Designing a minibinder against a bacterial DUF1844 protein

How could a small helical protein satisfy a surface that mixed greasy side chains with hydroxyls, charges and exposed loop backbone? Burying hydrocarbon generally pays, but burying a polar group costs energy unless it finds a new partner. That was the problem posed by this site on a bacterial DUF1844 domain-containing protein.

The target sequence was: MSDKTDPAMLPEVTFSTFVLSLASSALVHLGEVPNPETGSVACNEVLARNAIDVLTMLDDKTRNGLTPEESKLIRDVLYELRMKFVARS

The starting binder, 93 residues long, was: DEKKEIKKELKVLDKLEKTVDDYEENNKGSTTDKILVYAFIFIIIKILKKSDDDKDDKKIVFEMIVALLNSDDQIKDMKKIIKIVKKFLKKKQ

Predicted structure:
């Protein structure tokens, strides 16, 4: 067990957790998980595209500045989200 | 009011449970699992913050969420958390 025992804490803020946070928002807008604000499962193509575009911009701006793990994560995240986006059509 | 809000929260948990089941069947052990875990945590925390209930119950769930981040079987642990949160909500009906 690590030193992450703070009972009220959200995940530690790192590049990787920020990427996963944005990807989680994309899942909501892709209709993959319930929206915690509305309680409904609904696809919003515009907002899903926006979340993917934010991640795309982040990947582009951080090229060559990431650890191998960070680079793999954002690239794998983008692949999965783009596949889910295309599949909903 | 409070009774209606609990019903809505139970429906969200039912939908979330279905999502976790679908991921177990279709999207094993990948980056998709990591994304789901973060979405799951956010949804559970949102439900617990709306709930005006026993802080011992909330503490149990928060501790399970912390353990989830380092779990060897995150899918199984997500299902356990859903069952526990449902139990706490049903206790208030």
């Amino acid at each position: 067990m690590s030193d992450k025992t703070d009972p009220a804490m959200l995940p530690e803020v790192t590049f990787s957790t920020f990427v996963l946070s944005l990807a989680s928002s994309a899942l909501v807008h892709l209709g993959e998980v319930p929206n915690p604000e509305t309680g409904s499962v609904a696809c919003n193509e515009v907002l899903a595209r926006n979340a993917i575009d934010v991640l795309t911009m982040l990947d582009d701006k951080t090229r060559n500045g990431l650890t191998p793990e960070e680079s793999k994560l954002i690239r794998d995240v983008l692949y999965e989200l783009r596949m889910k986006f295309v599949a909903r059509s | 009011d409070e009774k209606k809000e609990i019903k809505k929260e139970l429906k969200v948990l039912d939908k979330l449970e279905k999502t976790v089941d679908d991921y177990e069947e279709n999207n094993k052990g990948s980056t998709t699992d990591k994304i789901l875990v973060y979405a799951f945590i956010f949804i559970i925390i949102k439900i617990l913050k709306k709930s005006d209930d026993d802080k011992d119950d909330k503490k149990i769930v928060f501790e399970m969420i912390v353990a989830l981040l380092n779990s060897d079987d995150q899918i199984k642990d997500m299902k356990k958390i859903i069952k526990i949160v449902k139990k706490f909500l049903k206790k208030k009906q």

All structures and binding effects here were computed, and none was measured. A script chose the mutations, and each mutant was compared with its parent, the best design up to that point. Mutations were carried forward only when predicted binding improved.

1. The first mutant changed the binder's Lys34 to Val, Phe42 to Met and Phe62 to Met. Lys34, on helix 2, had rested against target Leu20, while neither phenylalanine had a regular partner. With these mutations installed, the design was predicted to be an equivalent binder. Val34 still met Leu20, Met42 grazed target Pro11, and Met62 reached target Met9, apparently adding too little to matter.

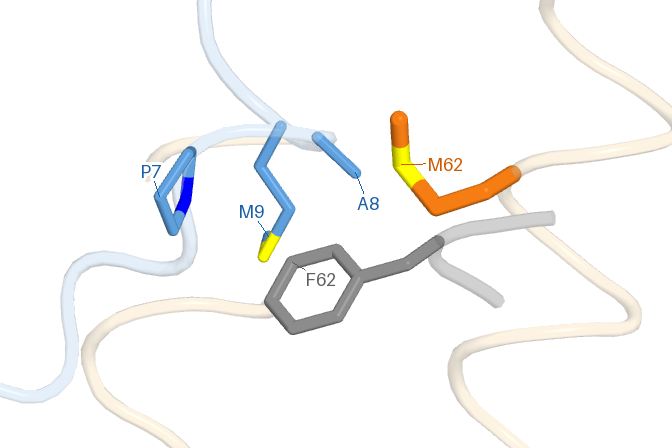
Binder Phe62 to Met near target Pro7, Ala8 and Met9, with the old side chain gray, the new one orange and target residues blue. In every panel, a dashed line is a polar contact in that particular model; the discussion ignores those that don't recur across predictions.

2. Next came Gly29 to Ser, in a binder loop that had made no lasting contact there, and Tyr38 to Met, where the ring had covered target Pro11, Thr17 and Leu20. The pair seemed highly favorable to predicted binding, and this mutant became the parent. Ser29 hydrogen-bonded to target Glu80, while Met38 kept the ring's partners and added target Ser21 and Ser24. Binder Ile35, Ile41 and Ile45 also gained contacts. A flexible side chain may have let helix 2 settle closer, though the serine could share the credit.

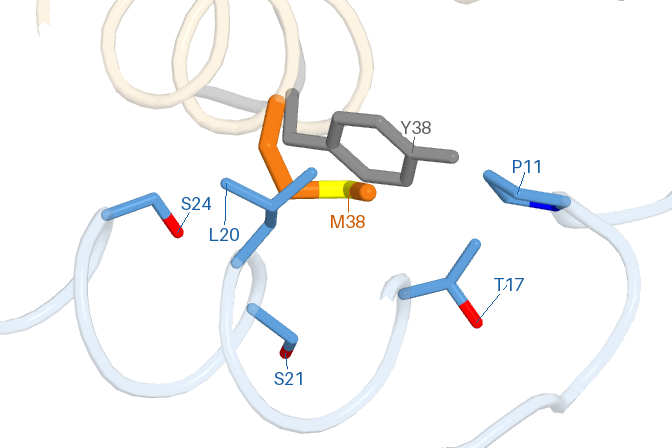
Binder Tyr38 to Met among target Pro11, Thr17, Leu20, Ser21 and Ser24.

3. This mutant combined Ile41 to Phe, Ile43 to Pro and Glu63 to Thr. Ile41 had touched target Pro11, Ile43 had spanned target Val33, Pro34 and Pro36, and Glu63 had stood clear. These changes appeared to leave predicted affinity lower. Phe41 retained its partner, but Pro43 reached only Pro36, and helix 1 lost hydrogen bonds to target Glu32. Proline probably covered the target loop poorly and may have distorted its own helix.

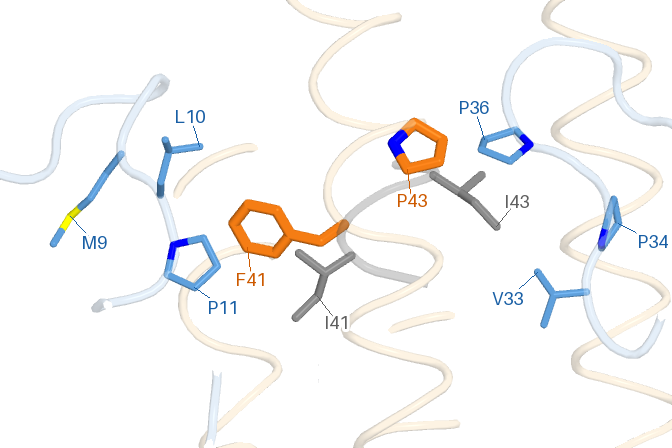
Binder Ile43 to Pro and Ile41 to Phe near target Pro11, Val33, Pro34 and Pro36.

4. Then came Lys11 to Ser, Val12 to Thr and Thr32 to Met. Lys11 had been unengaged, Val12 had lain against target Pro34 and Gly39, and Thr32 had hydrogen-bonded to target Glu80. The set yielded a binder expected to grip more firmly, and it became the parent. Ser11 stayed free and Thr12 kept the valine's contacts, while Met32 lay along target Glu80 and Lys84. Covering the hydrocarbon stems of those charged residues plausibly helped, although it was not tested alone.

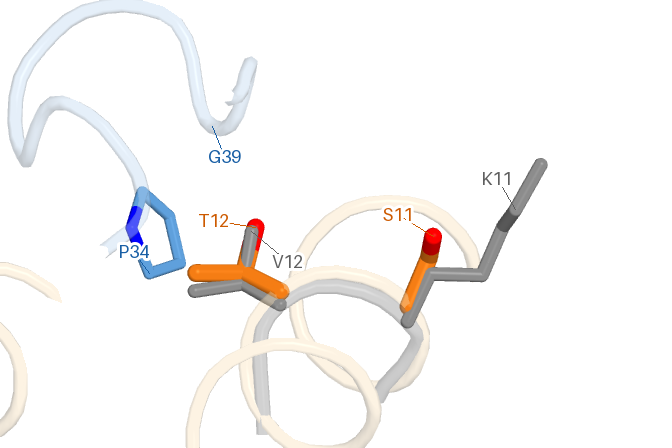
Binder Val12 to Thr and Lys11 to Ser beside target Pro34 and Gly39.

5. Met38 to Phe was paired with Leu69 to Ile. The methionine had contacted target Pro11, Thr17, Leu20, Ser21 and Ser24, and Leu69, on helix 3, had brushed Pro11. The calculation estimated that binding was greatly diminished. Phe38 missed Ser24, Ile69 lost touch, and binder Ile35 and Ile41 gave up target Leu81 and Pro11, respectively. Together with the earlier tyrosine, this suggested that a rigid ring fitted position 38 poorly.

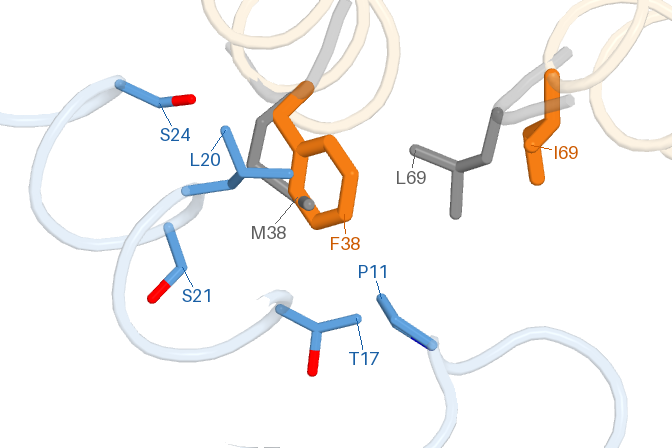
Binder Met38 to Phe and Leu69 to Ile near target Pro11, Thr17, Leu20, Ser21 and Ser24.

6. Here the mutations were Thr12 to Tyr, beside target Pro34 and Gly39, and Ala39 to Asn, against target Ser24 and Val33. With both installed, the design was predicted to be an inferior binder. Tyr12 hydrogen-bonded to the target backbone at Asn35 and Pro36, and Asn39 did so at Pro34. However, binder Lys15 and Leu16 lost packing, and Thr19 lost its backbone bond to target Glu32. The larger side chains seemingly bought new bonds by displacing established contacts.

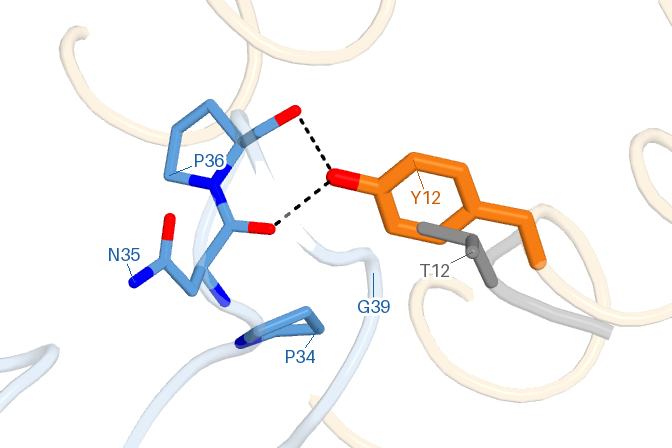
Binder Thr12 to Tyr beside target Pro34, Asn35, Pro36 and Gly39.

7. Lys15 to Leu came with Lys49 to Asn. Lys15 had bonded to the backbone of target Gly39 and touched Val41, whereas Lys49 had lacked a partner. In the parent, the pair seemed inconsequential for modelled binding. Leu15 nestled against target Pro34, Ser40 and Val41, and Asn49 hydrogen-bonded to target Thr5. Binder Thr19 and Tyr23 lost their bonds to target Glu32, so gains and losses may have cancelled.

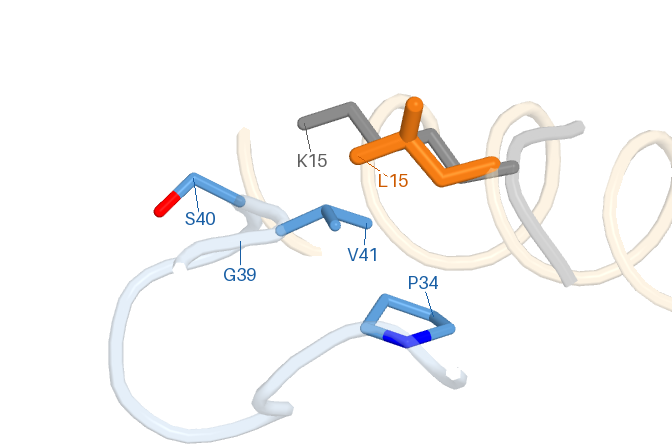
Binder Lys15 to Leu near target Pro34, Gly39, Ser40 and Val41.

8. Helix 2 then received Lys34 to Leu, Ile43 to Val and Lys46 to Ser. Lys34 had touched target Leu20, Ile43 had covered target Val33, Pro34 and Pro36, and Lys46 had met Pro36 while forming a salt bridge with target Glu37. The combination appeared to leave computed affinity much lower. Leu34 kept Leu20, Val43 retained only Pro36, and Ser46 traded the salt bridge for a bond to the Pro36 backbone. Reduced coverage of the loop was a plausible cause, though the effects were entangled.

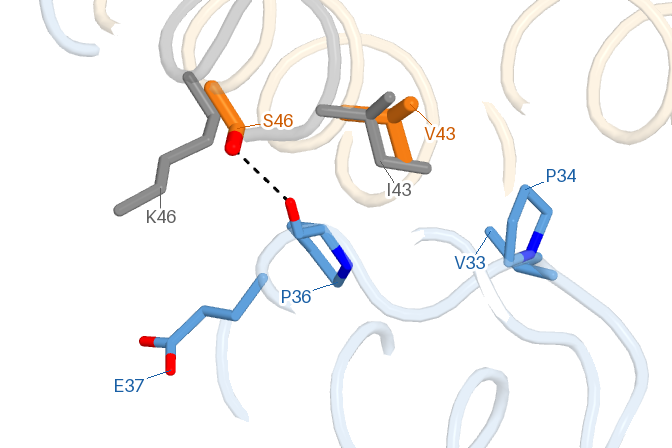
Binder Ile43 to Val and Lys46 to Ser beside target Val33, Pro34, Pro36 and Glu37.

9. Lys46 to Ser returned, now with Phe62 to Glu. The lysine had engaged target Pro36 and Glu37, and in this parent Phe62 had touched target Met9. The resulting binder was predicted to hold on about as firmly. Ser46 again bonded to the Pro36 backbone, binder Lys50 reached the Glu37 backbone, and Glu62 still met Met9. The salt bridge thus looked replaceable, which pointed to positions 34 and 43 for the preceding loss.

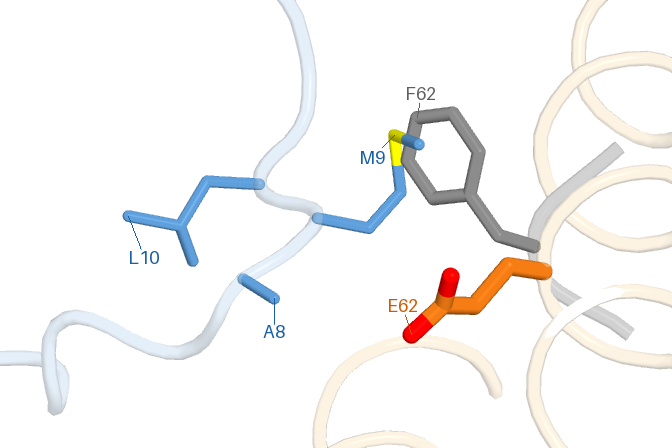
Binder Phe62 to Glu near target Ala8, Met9 and Leu10.

10. This mutant carried Thr19 to Asp, Ile41 to Arg, Lys46 to Pro and Leu48 to Met. Thr19 had bonded to the backbone of target Glu32, Ile41 had touched target Pro11, Lys46 had engaged target Pro36 and Glu37, and Leu48 had stood apart. Binding was estimated to fall sharply. Asp19 sat against target Glu32 and Val33 without the bond, Arg41 bonded to the backbone of target Met9, and neither Pro46 nor Met48 held a contact. Both charge repulsion and a proline within helix 2 were reasonable suspects.

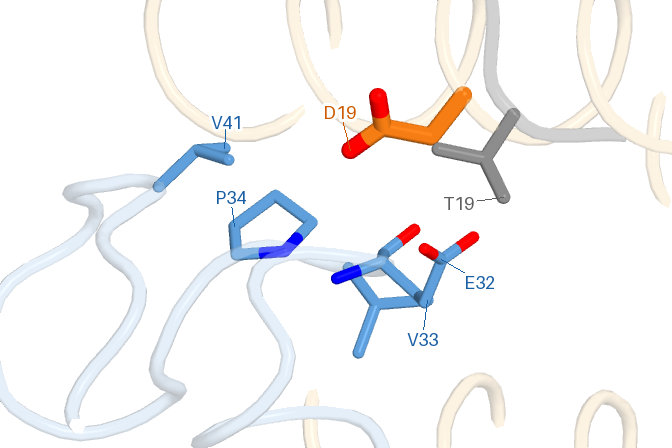
Binder Thr19 to Asp beside target Glu32, Val33, Pro34 and Val41.

11. Next were Lys8 to Leu, Leu36 to Trp, Lys46 to Leu and Leu48 to Ile. Lys8 had bonded to the backbone of target Thr38, Leu36 had skimmed target Leu27 and Val33, Lys46 had met target Pro36 and Glu37, and Leu48 had no partner. With these installed, the design was predicted to be a far inferior binder. It could not be placed reliably on the target, so no contacts explained the loss. Crowding by tryptophan and the removal of polar partners were possibilities.

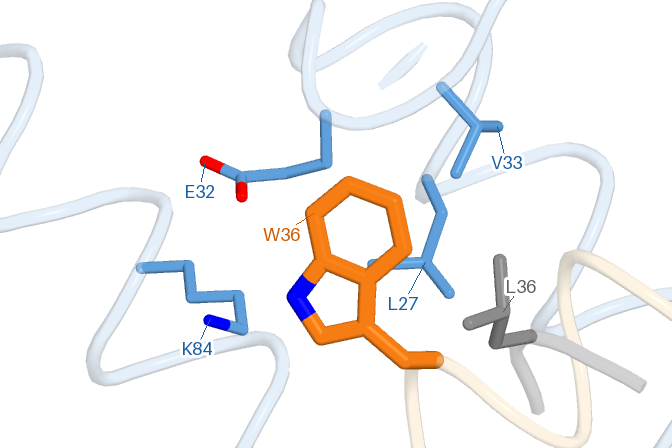
Binder Leu36 to Trp with target Leu27, Glu32, Val33 and Lys84.

12. The following set was Asp22 to Lys, Phe40 to Val, Phe42 to His and Val66 to Leu. Phe42 had leaned on target Ser21, Val66 had grazed target Ala8, and the others had made no lasting contact. The set seemed favorable to computed binding and was carried into the new parent. Lys22 formed a salt bridge with target Glu32 and His42 hydrogen-bonded to Ser21, while Val40 and Leu66 stayed off the interface. Better matching of polar groups was the likely reason, though no mutation was isolated.

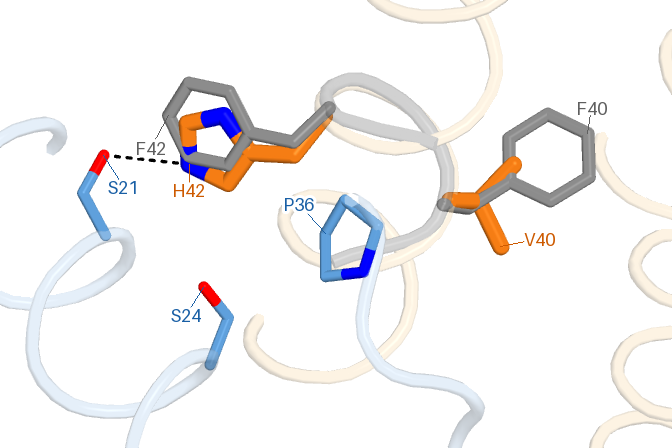
Binder Phe42 to His and Phe40 to Val near target Ser21, Ser24 and Pro36.

13. Asn27 to Arg altered an unengaged loop residue, and Lys34 to Leu altered a neighbor of target Leu20. Together they appeared to leave predicted affinity lower. Arg27 found no partner and Leu34 kept Leu20, while binder Lys8 and Leu16 lost contacts with target Thr38 and Val33, respectively. Leu34 had now appeared in two losing mutants, but its own contacts did not explain why.

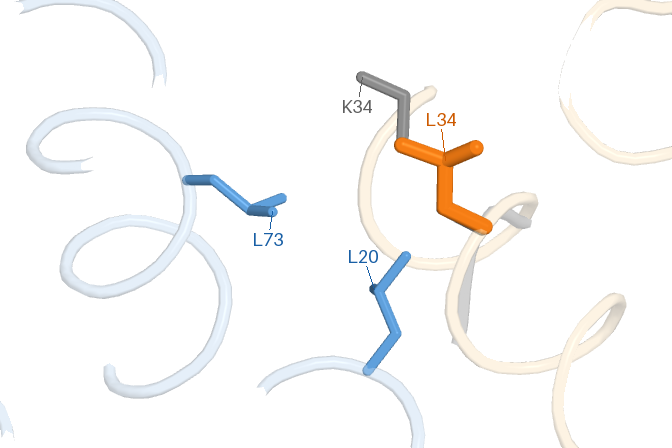
Binder Lys34 to Leu beside target Leu20 and Leu73.

14. Tyr23 to Gln accompanied Met32 to Tyr. Tyr23 had hydrogen-bonded to target Glu32, and Met32 had covered target Leu27, Glu80 and Lys84. The pair gave a binder expected to grip about as firmly as the parent. Gln23 disengaged and binder Lys22 lost its salt bridge, but Tyr32 kept Leu27 and Lys84 and bonded to Glu32 itself, perhaps making up the difference.

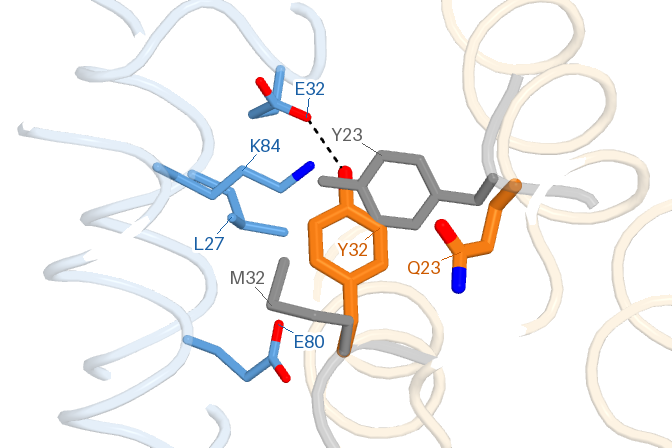
Binder Met32 to Tyr and Tyr23 to Gln near target Leu27, Glu32, Glu80 and Lys84.

15. Glu5 to Arg and Ile6 to Val lay early in helix 1, where neither original residue had engaged the target. The calculation estimated essentially no change in binding. The replacements also stayed clear, so even a charge reversal was probably too remote to matter.

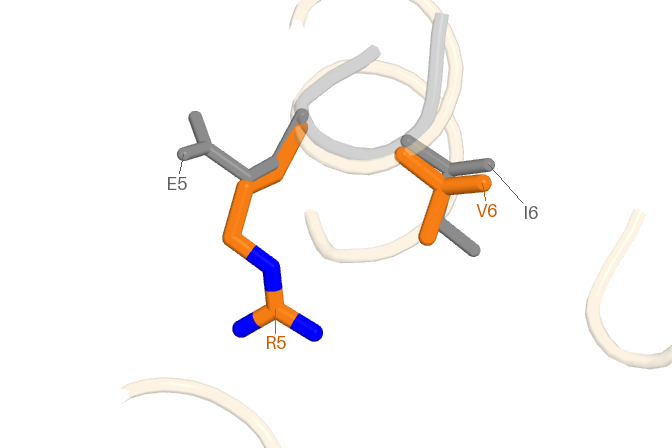
Binder Glu5 to Arg and Ile6 to Val, with no target residue near enough to draw.

16. Thr12 to Val was joined by Ile35 to Leu. Thr12 had touched target Pro34 and Gly39, and Ile35 had sat among target Ala23, Ser24, Leu27 and Val77. With both installed, the design was predicted to be a much poorer binder. Val12 added target Pro36, while Leu35 shifted toward target Leu20, abandoning Ser24 and Leu27. Since earlier parents had accommodated Val12, the altered branching at position 35 seemed the likelier cause.

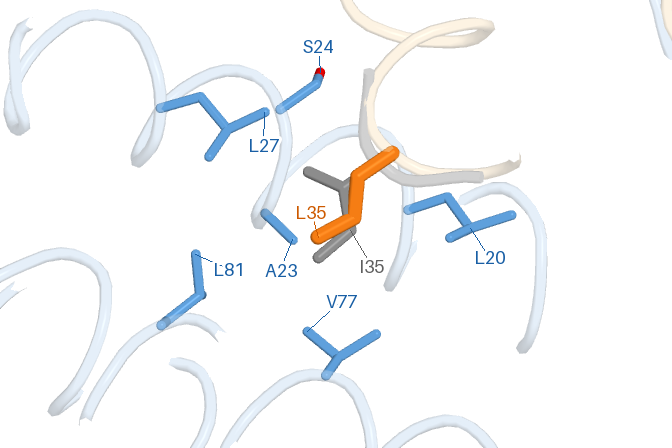
Binder Ile35 to Leu among target Leu20, Ala23, Ser24, Leu27 and Val77.

17. Ile35 to Val changed that same site, alongside Leu36 to Ile, where leucine had lightly touched target Leu27 and Val33. The pair seemed unfavorable to modelled binding. Val35 retained target Ala23, Ser24 and Leu27 but fell short of Val77, and Ile36 settled against Leu27. Bridging these target helices apparently called for isoleucine's length as well as its branching.

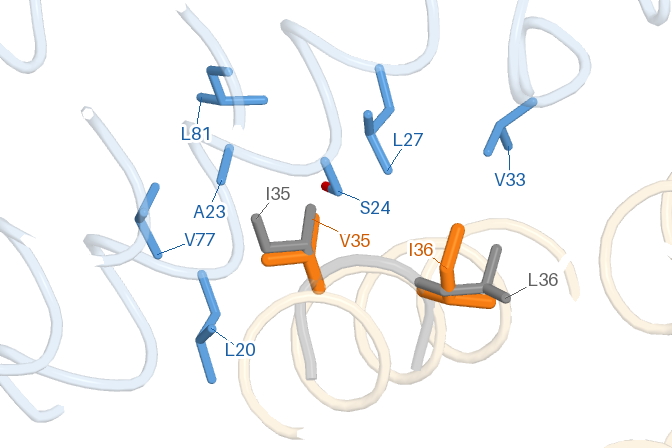
Binder Ile35 to Val and Leu36 to Ile near target Ala23, Ser24, Leu27, Val33 and Val77.

18. This mutant bore Thr19 to Tyr, Lys34 to Phe and Met38 to Ile. Thr19 had engaged target Glu32 and Val33, Lys34 had touched target Leu20, and Met38 had stretched over target Thr17, Leu20, Ser21 and Ser24. The changes appeared to leave expected affinity far lower. No trustworthy bound arrangement emerged, so crowding by the new rings or the branched isoleucine remained conjecture.

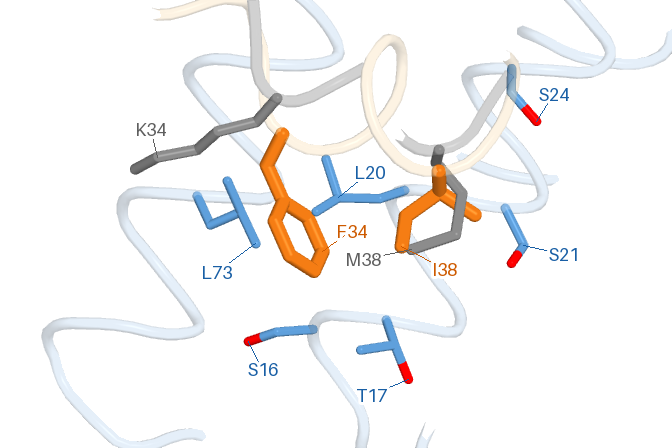
Binder Met38 to Ile and Lys34 to Phe, overlaid on the parent's pose near target Thr17, Leu20, Ser21, Ser24 and Leu73.

19. Helix 3 received Lys58 to Tyr and Phe62 to Leu. Only the phenylalanine had touched the target, at Met9. Binding was estimated to be about unchanged. Tyr58 stayed free and Leu62 kept Met9, suggesting that this peripheral contact made few demands on the side chain.

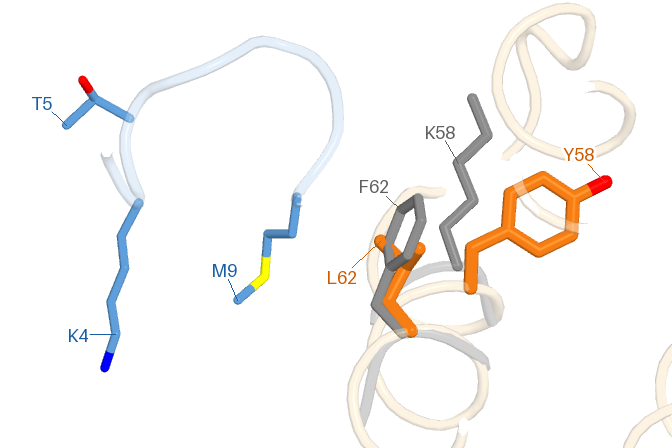
Binder Phe62 to Leu and Lys58 to Tyr near target Lys4, Thr5 and Met9.

The best design overall was mutant 12, with the sequence: DEKKEIKKELSTLDKLEKTVDKYEENNKSSTMDKILVMAVIHIIIKILKKSDDDKDDKKIVFEMILALLNSDDQIKDMKKIIKIVKKFLKKKQ

It carried Gly29 to Ser and Tyr38 to Met from mutant 2; Lys11 to Ser, Val12 to Thr and Thr32 to Met from mutant 4; and its own Asp22 to Lys, Phe40 to Val, Phe42 to His and Val66 to Leu. It was predicted to bind far better than the starting design, with a confidently modelled interface.

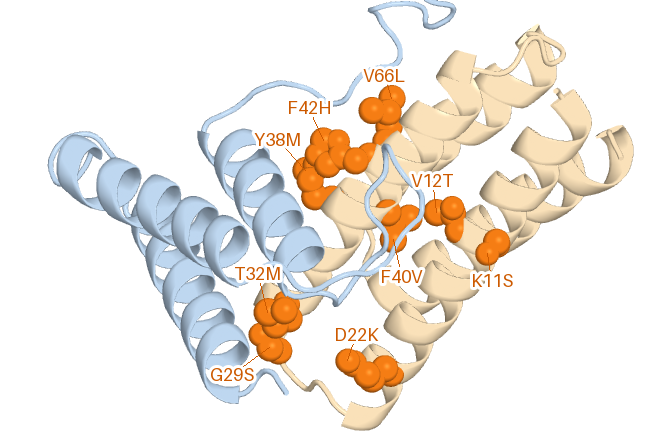
The final complex, with the target pale blue, the binder pale orange and side chains that differ from the start as orange spheres.

What, then, did this target want? Because mutations came in groups, the answers remained inferences. Against the target helices, the predictions favored closely fitting nonpolar side chains on binder helix 2: isoleucine at 35 between target Leu27 and Val77, flexible methionine at 38, and a sizeable residue such as methionine at 32. Around them, they favored polar partners, with binder Ser29 meeting target Glu80, His42 meeting target Ser21, and Thr19, Lys22 and Tyr23 meeting target Glu32. The target loop was best covered by binder Ile43, supported by Thr12, Lys15 and Leu16, while position 62 tolerated varied chemistry.

The predictions disfavored mutants with a ring at binder position 38, leucine or valine at 35, leucine at 34, a shorter residue at 43, proline within helix 2, an acid at 19, or added bulk at 19, 36 or 39. They favored new hydrogen bonds and salt bridges chiefly where the existing fit was largely preserved.